A glutamate, flanked in sequence by an isoleucine and a phenylalanine, puts a negative charge in the middle of a strand of the target, a HalOD1 output domain-containing protein from an unclassified Haladaptatus. The binder was a 73-residue minibinder. Nothing here was measured: the structures were modelled, and the effect of each mutation was inferred from computation.

The target: MDDTNTQTPPIDPPRTTRSPHTPMSELVIQAVADAEECDPLMIAPPLYDVIDPDALDAIYARASPRIEFDYADYHIEITPARRVTLQTQ

The starting binder: PPRSYAEFERGGLTVRIEQIGRFARLEVESDDPALPFELRGPNRTARDVLRIAALLAAGRTDAARRLFREAAQ

Predicted complex (target, then binder):
């Protein structure tokens, strides 16, 4: 299910991704920074402590999977539509 | 508890990743019994598992198998 699987589409991003040009790892960091209300450069721990951001980007360059992982006190879900959702834990 | 972190199909393979912490479980299975490609095992870092998955998404199955074997501990 693409966009219709919306239990909480709270992140209607004011910085809408311009399609597939934005790396997925960058979208994850932006989503966390928005939720934390801080500069993305201040997000800790760095994403690479949890997952390989280049691998994440490479997966979404060739496929559209659903990926879930825990990062920065959030449970993160990335949908096939490249939408990032966060749930606090 | 972790849920499936990635699921996709490529070239007759189904790839699933479950992350349990610093390590992740990769499960790859073939829908073709004549293609005995199966990757399964707990003792790999989540970082290595995502690299393997990226190779599979790119269709680089031989490279994915090599990395999976090299990452085994």
């Amino acid at each position: 299910m693409d966009d219709t699987n919306t239990q909480t589409p709270p992140i209607d991003p004011p910085r809408t991704t311009r399609s597939p040009h934005t790396p997925m790892s960058e979208l994850v960091i932006q989503a966390v920074a928005d939720a934390e209300e801080c500069d993305p450069l201040m997000i800790a721990p760095p994403l690479y402590d949890v997952i390989d951001p280049d691998a994440l980007d490479a997966i979404y360059a060739r496929a559209s999977p659903r990926i879930e992982f825990d990062y920065a006190d959030y449970h993160i879900e990335i949908t096939p539509a490249r939408r990032v959702t966060l749930q606090t834990q | 508890p972790p849920r499936s972190y990635a699921e996709f199909e490529r070239g007759g393979l189904t790839v699933r990743i479950e992350q349990i912490g610093r390590f992740a479980r990769l499960e790859v299975e073939s829908d073709d019994p004549a293609l005995p490609f199966e990757l399964r095992g707990p003792n790999r870092t989540a970082r290595d598992v995502l690299r393997i998955a990226a190779l599979l998404a790119a269709g680089r199955t031989d490279a994915a198998r090599r990395l999976f074997r090299e990452a085994a501990q």

Each trial mutated the best design so far, called the reference. At first that was the starting binder, which had no reliable placement on the target.

The first trial made A54M in the binder's first helix, and the variant showed a loss of predicted affinity. Neither version docked convincingly, so no contact explained the cost of the longer side chain. The mutation was dropped.

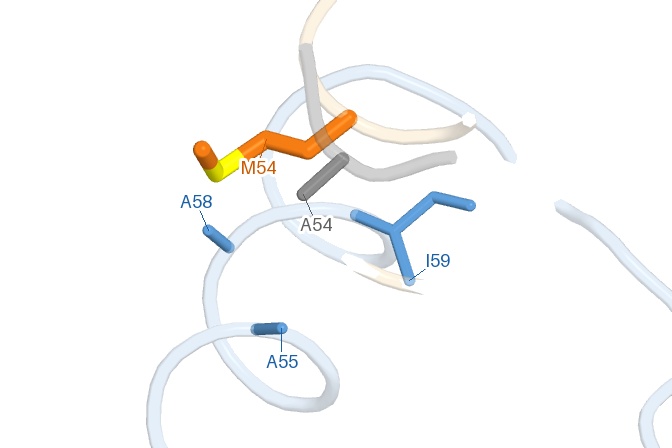
A54M near target A55, A58 and I59, with the old side chain in gray, the new one in orange and target residues in blue, as in all close-ups. Only one of the repeated predictions is pictured each time, with dashes for its possible hydrogen bonds; the discussion ignores those that don't recur across predictions.

When Y5R in the binder's first strand was introduced with L50F, R51N and A58D in the first helix, predicted binding stayed about the same. The binder still lacked a dependable pose, and the set was not kept.

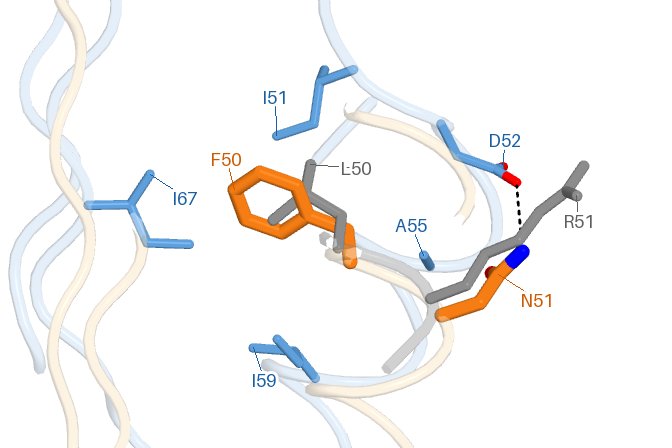
L50F and R51N with target I51, D52, A55, I59 and I67.

The Y5D variant was predicted to perform worse than the reference. Aspartate is short, charged and generally a poor strand former, but with neither design settled on the target, the cause remained open.

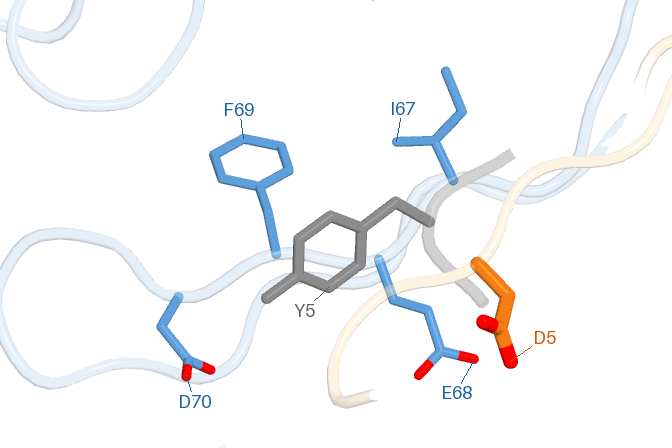
Y5D with target I67, E68, F69 and D70.

For R47K, in the first helix, the computed outcome was positive, and a credible complex emerged. K47 hydrogen-bonded to the backbone of target Y48 and packed against target D52, a reasonable setting for a positive charge. The binder's first strand paired with target R66 and E68, while its helix lay against target I51 and I59. Why lysine allowed this when arginine had not was unclear. This became the reference.

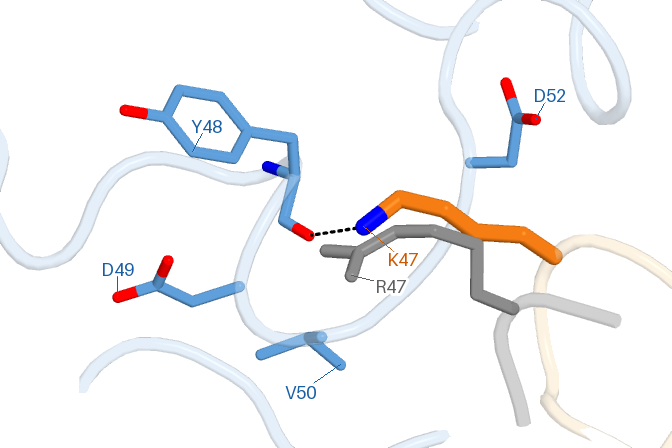
R47K with target Y48, D49, V50 and D52.

Predicted binding after Y5R alone was much weaker. The tyrosine had rested on target R66 and E68, hydrogen-bonding to E68 through both backbone and side chain. Arginine might seem a natural partner for that glutamate, yet on this background the pose became uncertain.

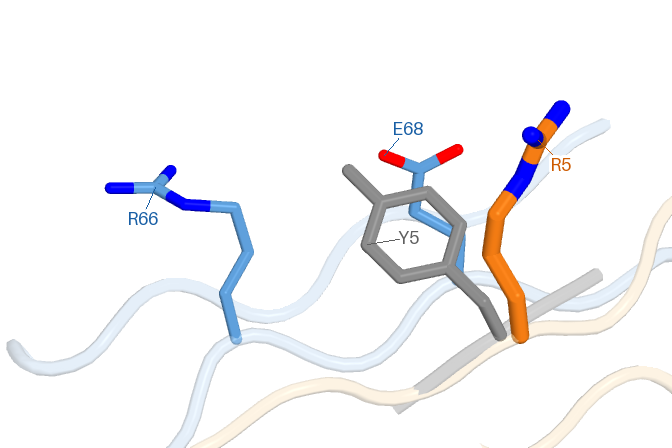
Y5R with target R66 and E68.

Compared with the reference, the binder carrying Y5E, G21F, A53F and A57L showed essentially no change in predicted affinity. E5 gave up the bonds to target E68 and only grazed R66, while F21, in a loop, made no lasting contact. On the helix, F53 reached target P65 as well as I59, L57 packed against I59, R62 and A63, and K47 added packing on target D49 and I51. Gains along the helix may have offset losses on the strand. The reference stayed.

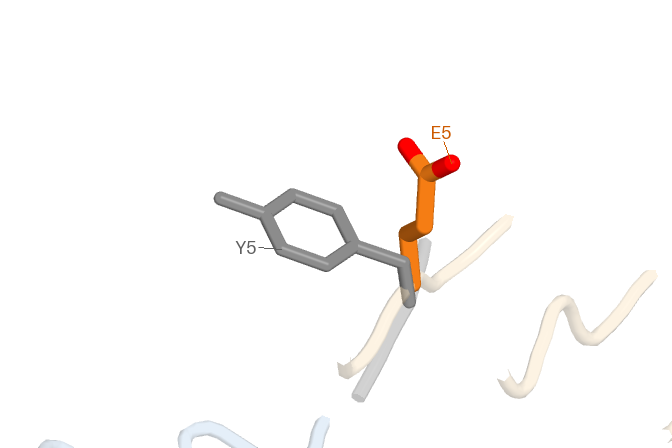
Y5E, with the old binder laid onto the new pose and no target residue close enough to draw.

With I20V introduced into the second strand, modelled binding weakened and the pose was no longer dependable. The isoleucine had only brushed target I51 and E68, so the contacts said little about why removing one carbon mattered.

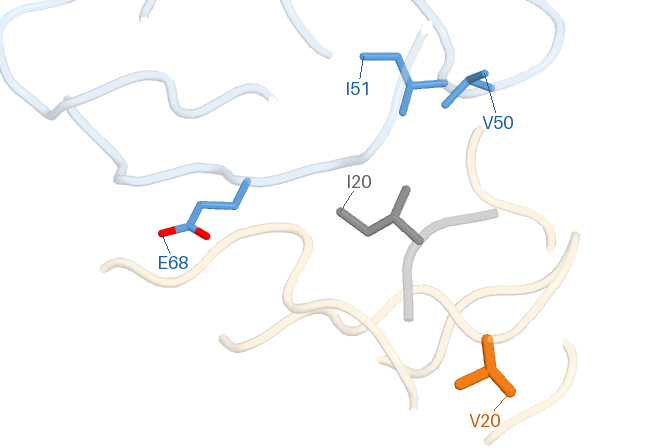
I20V, with the variant laid onto the earlier design's pose, beside target V50, I51 and E68.

The A57V variant was predicted to perform on par with the reference. Alanine had skimmed target R62 and A63, whereas valine packed against R62. Elsewhere, K47 gained contact with target I51 and A53 lost contact with target I59. It looked like an even trade, and was not adopted.

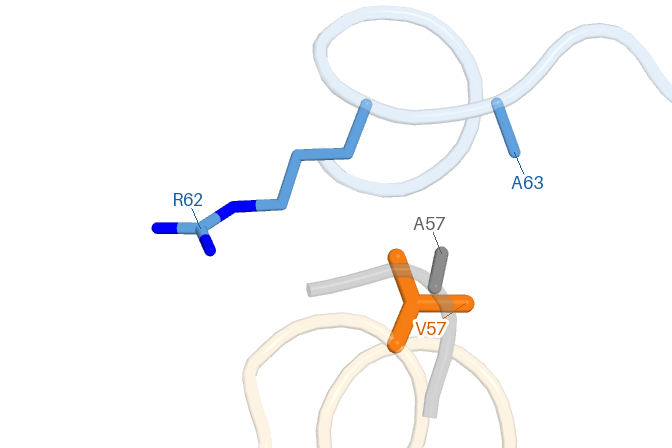
A57V with target R62 and A63.

For S4D, E7D, F8L and L50S together, the computed outcome was negative, with no trustworthy pose. All had been interface residues: S4 lay on target F69, E7 paired with the backbone of R66, F8 packed on A63 and P65, and L50 on I51. Putting a small polar serine against a hydrophobic residue was one plausible cost, but blame could not be assigned.

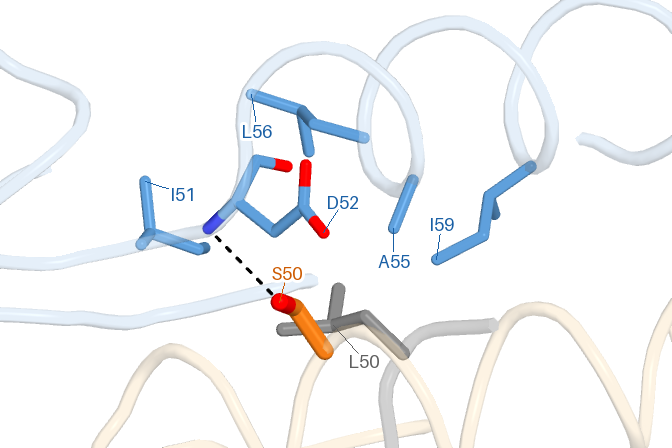
L50S with target I51, D52, A55, L56 and I59.

Predicted binding after S4E, E7W, G21N and R51H was far weaker, and the binder again lost its placement. This set changed the residues meeting target F69 and R66, along with G21 and R51, which had lightly touched target V50 and A55 respectively. Any of them could have been responsible.

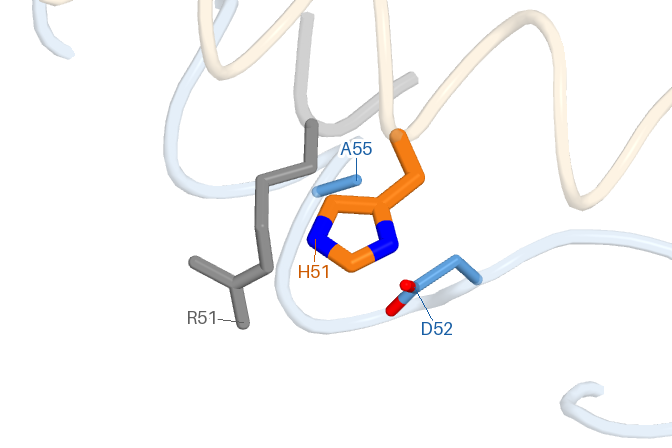
R51H with target D52 and A55.

The binder carrying only R51I showed a large loss of predicted affinity and no reliable pose. The arginine's slight contact with target A55 hardly accounted for that. Target D52 was nearby, however, so removing a positive charge from an acidic neighbourhood may have hurt.

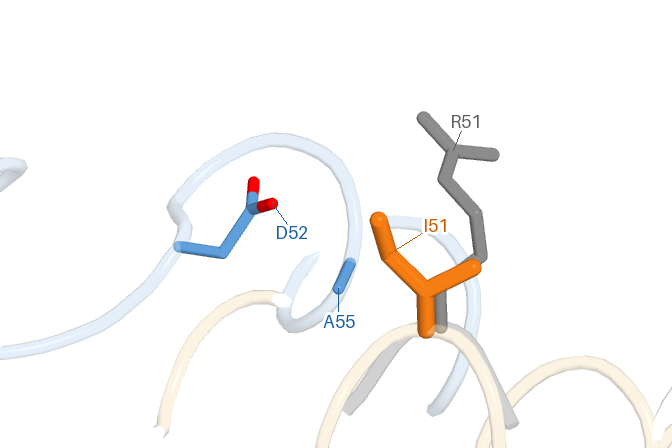
R51I with target D52 and A55.

When F8L was introduced alone, predicted binding weakened sharply and the docking became doubtful. The phenylalanine, on the first strand, had covered target A63 and P65. Aromatic rings often pack well against proline, and the smaller, branched leucine probably could not supply the same broad surface.

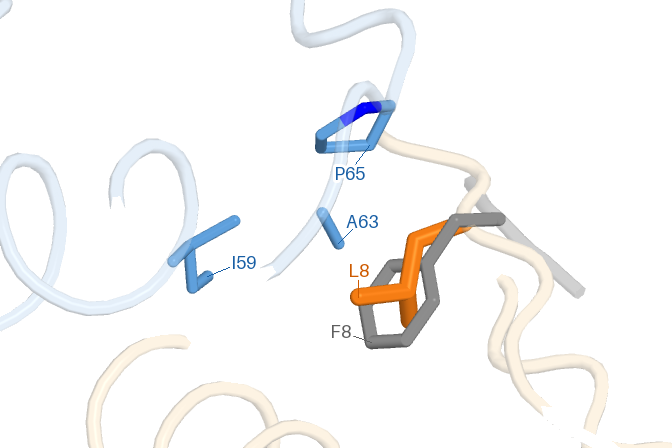
F8L with target I59, A63 and P65.

The variant with Y5I, A6T, L50H and A58R was predicted to perform far worse than the reference, and had no convincing pose. Y5 had bonded to target E68, A6 had packed on I67, L50 on I51, and A58 had just reached R62. More polar residues against the isoleucines, or an arginine beside another arginine, could have been unfavorable, but the effects were not separable.

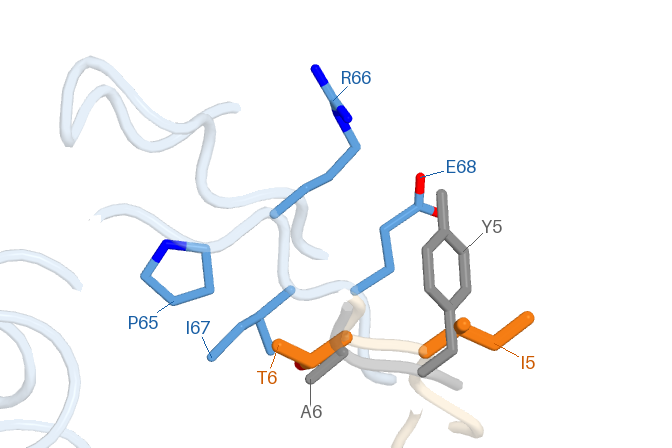
Y5I and A6T, with the variant laid onto the earlier design's pose, beside target P65, R66, I67 and E68.

For A57W, the computed outcome was strongly negative, and the complex could no longer be placed with confidence. The spot beside target R62 and A63 had accommodated valine, and leucine in a combination, so tryptophan's rigid double ring was probably too bulky.

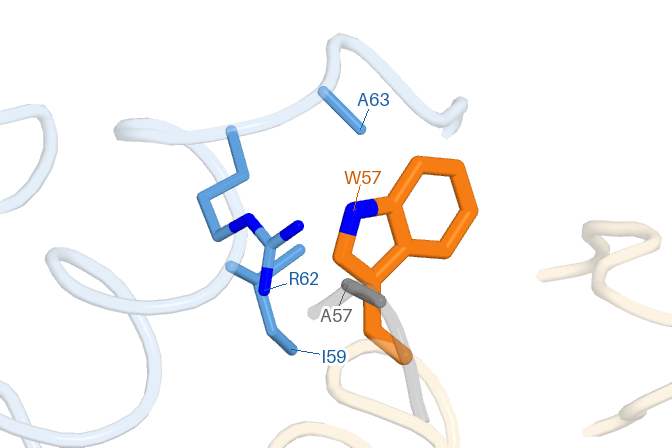
A57W with target I59, R62 and A63.

Predicted binding after Q19N, K47R, A53M and A57V was much stronger. N19, on the second strand, made no sustained contact, and the restored R47 did what lysine had done at target Y48 and D52. M53 extended from target I59 to P65, and V57 packed on both R62 and A63. Fuller packing along the helix was a plausible explanation, although A57V alone had been neutral and no single mutation could be credited. The whole set entered the reference.

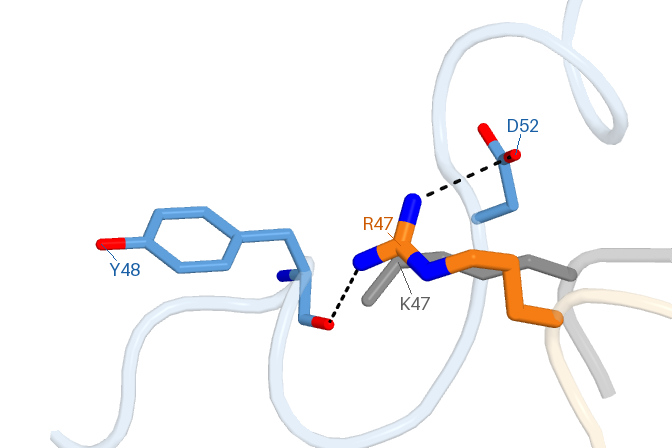
K47R with target Y48 and D52.

Compared with this new reference, the binder carrying Y5R showed a large gain in predicted affinity. Here the tyrosine had offered only a backbone hydrogen bond to target E68. Arginine kept that bond, packed along the glutamate and formed a salt bridge with it. R47 also shifted from target D52 onto I51, adding hydrogen bonds to the backbone of D49 and V50, while F8 lost contact with target A63 and I20 with target F69.

The same mutation had been very costly earlier. Perhaps the tyrosine had been doing more then, or the salt bridge paid off only once the helix was better seated. This time Y5R was carried forward.

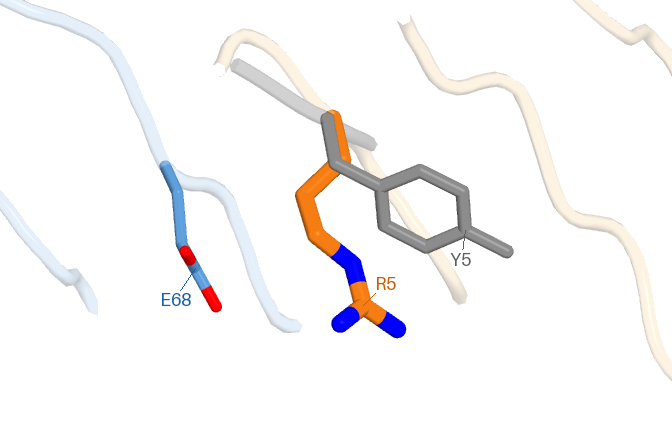
Y5R with target E68.

With A46L introduced into the first helix, predicted binding weakened. Leucine packed against target V50, I51 and F69, which alanine had scarcely reached, and R3 and S4 gained contacts with target D70 and F69 respectively. But R47 lost its backbone bond to target V50, L50 left F69, and A54 left A55. The extra bulk seemed to have nudged the helix out of position, and alanine was retained.

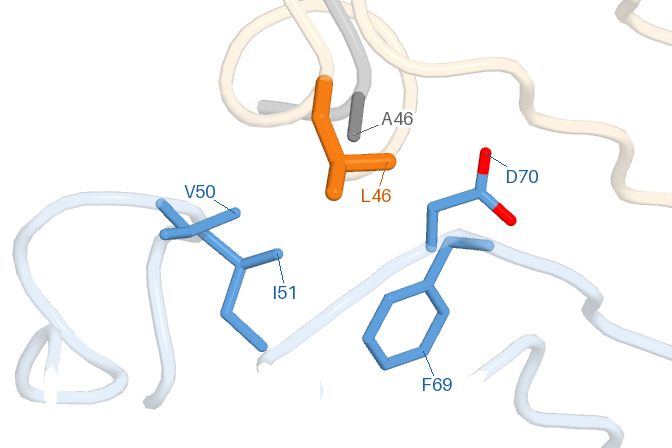
A46L with target V50, I51, F69 and D70.

The T61I variant was predicted to perform better than the reference. Neither side chain at this position, in the second helix, kept contact with the target, though S4 now packed on target F69 and F8 regained A63. The benefit was presumably indirect, perhaps through the binder's own packing. The mutation was kept.

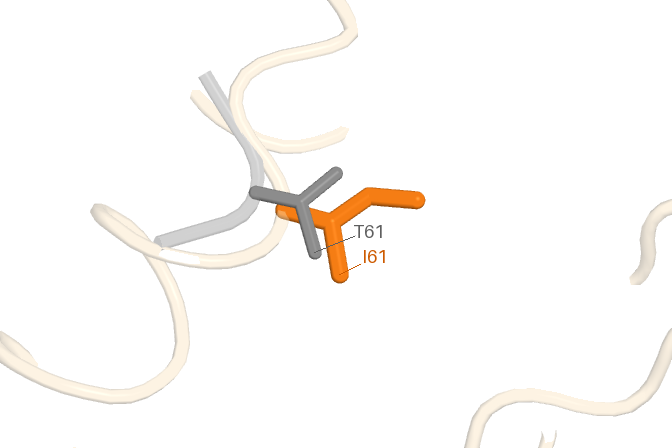
T61I, with no target residue close enough to draw.

That design was the best overall. It differed from the start by Y5R, Q19N, A53M, A57V and T61I, and had a confidently modelled interface and far better predicted binding.

The final binder: PPRSRAEFERGGLTVRIENIGRFARLEVESDDPALPFELRGPNRTARDVLRIMALLVAGRIDAARRLFREAAQ

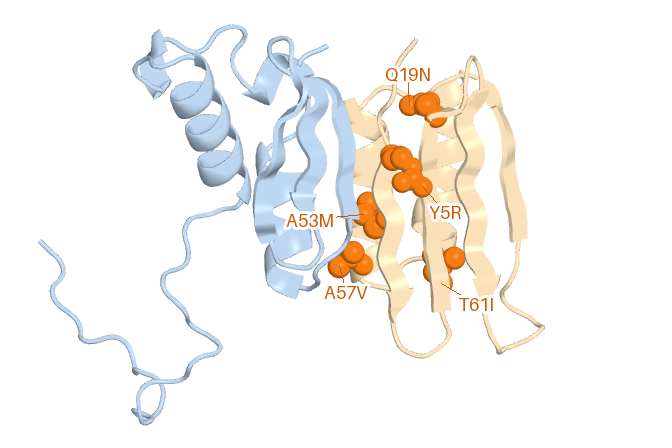
The final complex, with the target in pale blue, the binder in pale orange and side chains that differ from the start as orange spheres.

For this target, the predictions favored a strand and a helix working together. Binder positions 5 and 7 paired with the backbone of target E68 and R66, aromatic F8 covered A63, and R10 bonded to the backbone of R62. Positive side chains met the target's acids: R3 at D70, R51 at D52 and, once the helix mutations were in place, R5 at E68. A long basic residue at 47 bonded to the target backbone around Y48 to V50. Along the helix, the favored side chains were hydrophobic and modest in size, with L50 on target I51, I67 and F69, M53 on I59, A54 on A55 and I59, and V57 on R62 and A63. Isoleucine was preferred at 61, away from the interface.

The predictions argued against leucine at 46, tryptophan at 57, trimming F8 or I20, and trading R51 for isoleucine. Methionine at 54 and aspartate at 5 also fared poorly, though only on a binder with no settled pose. Extra contacts did not always mean better predicted binding, and a mutation's value could reverse when the rest of the binder changed.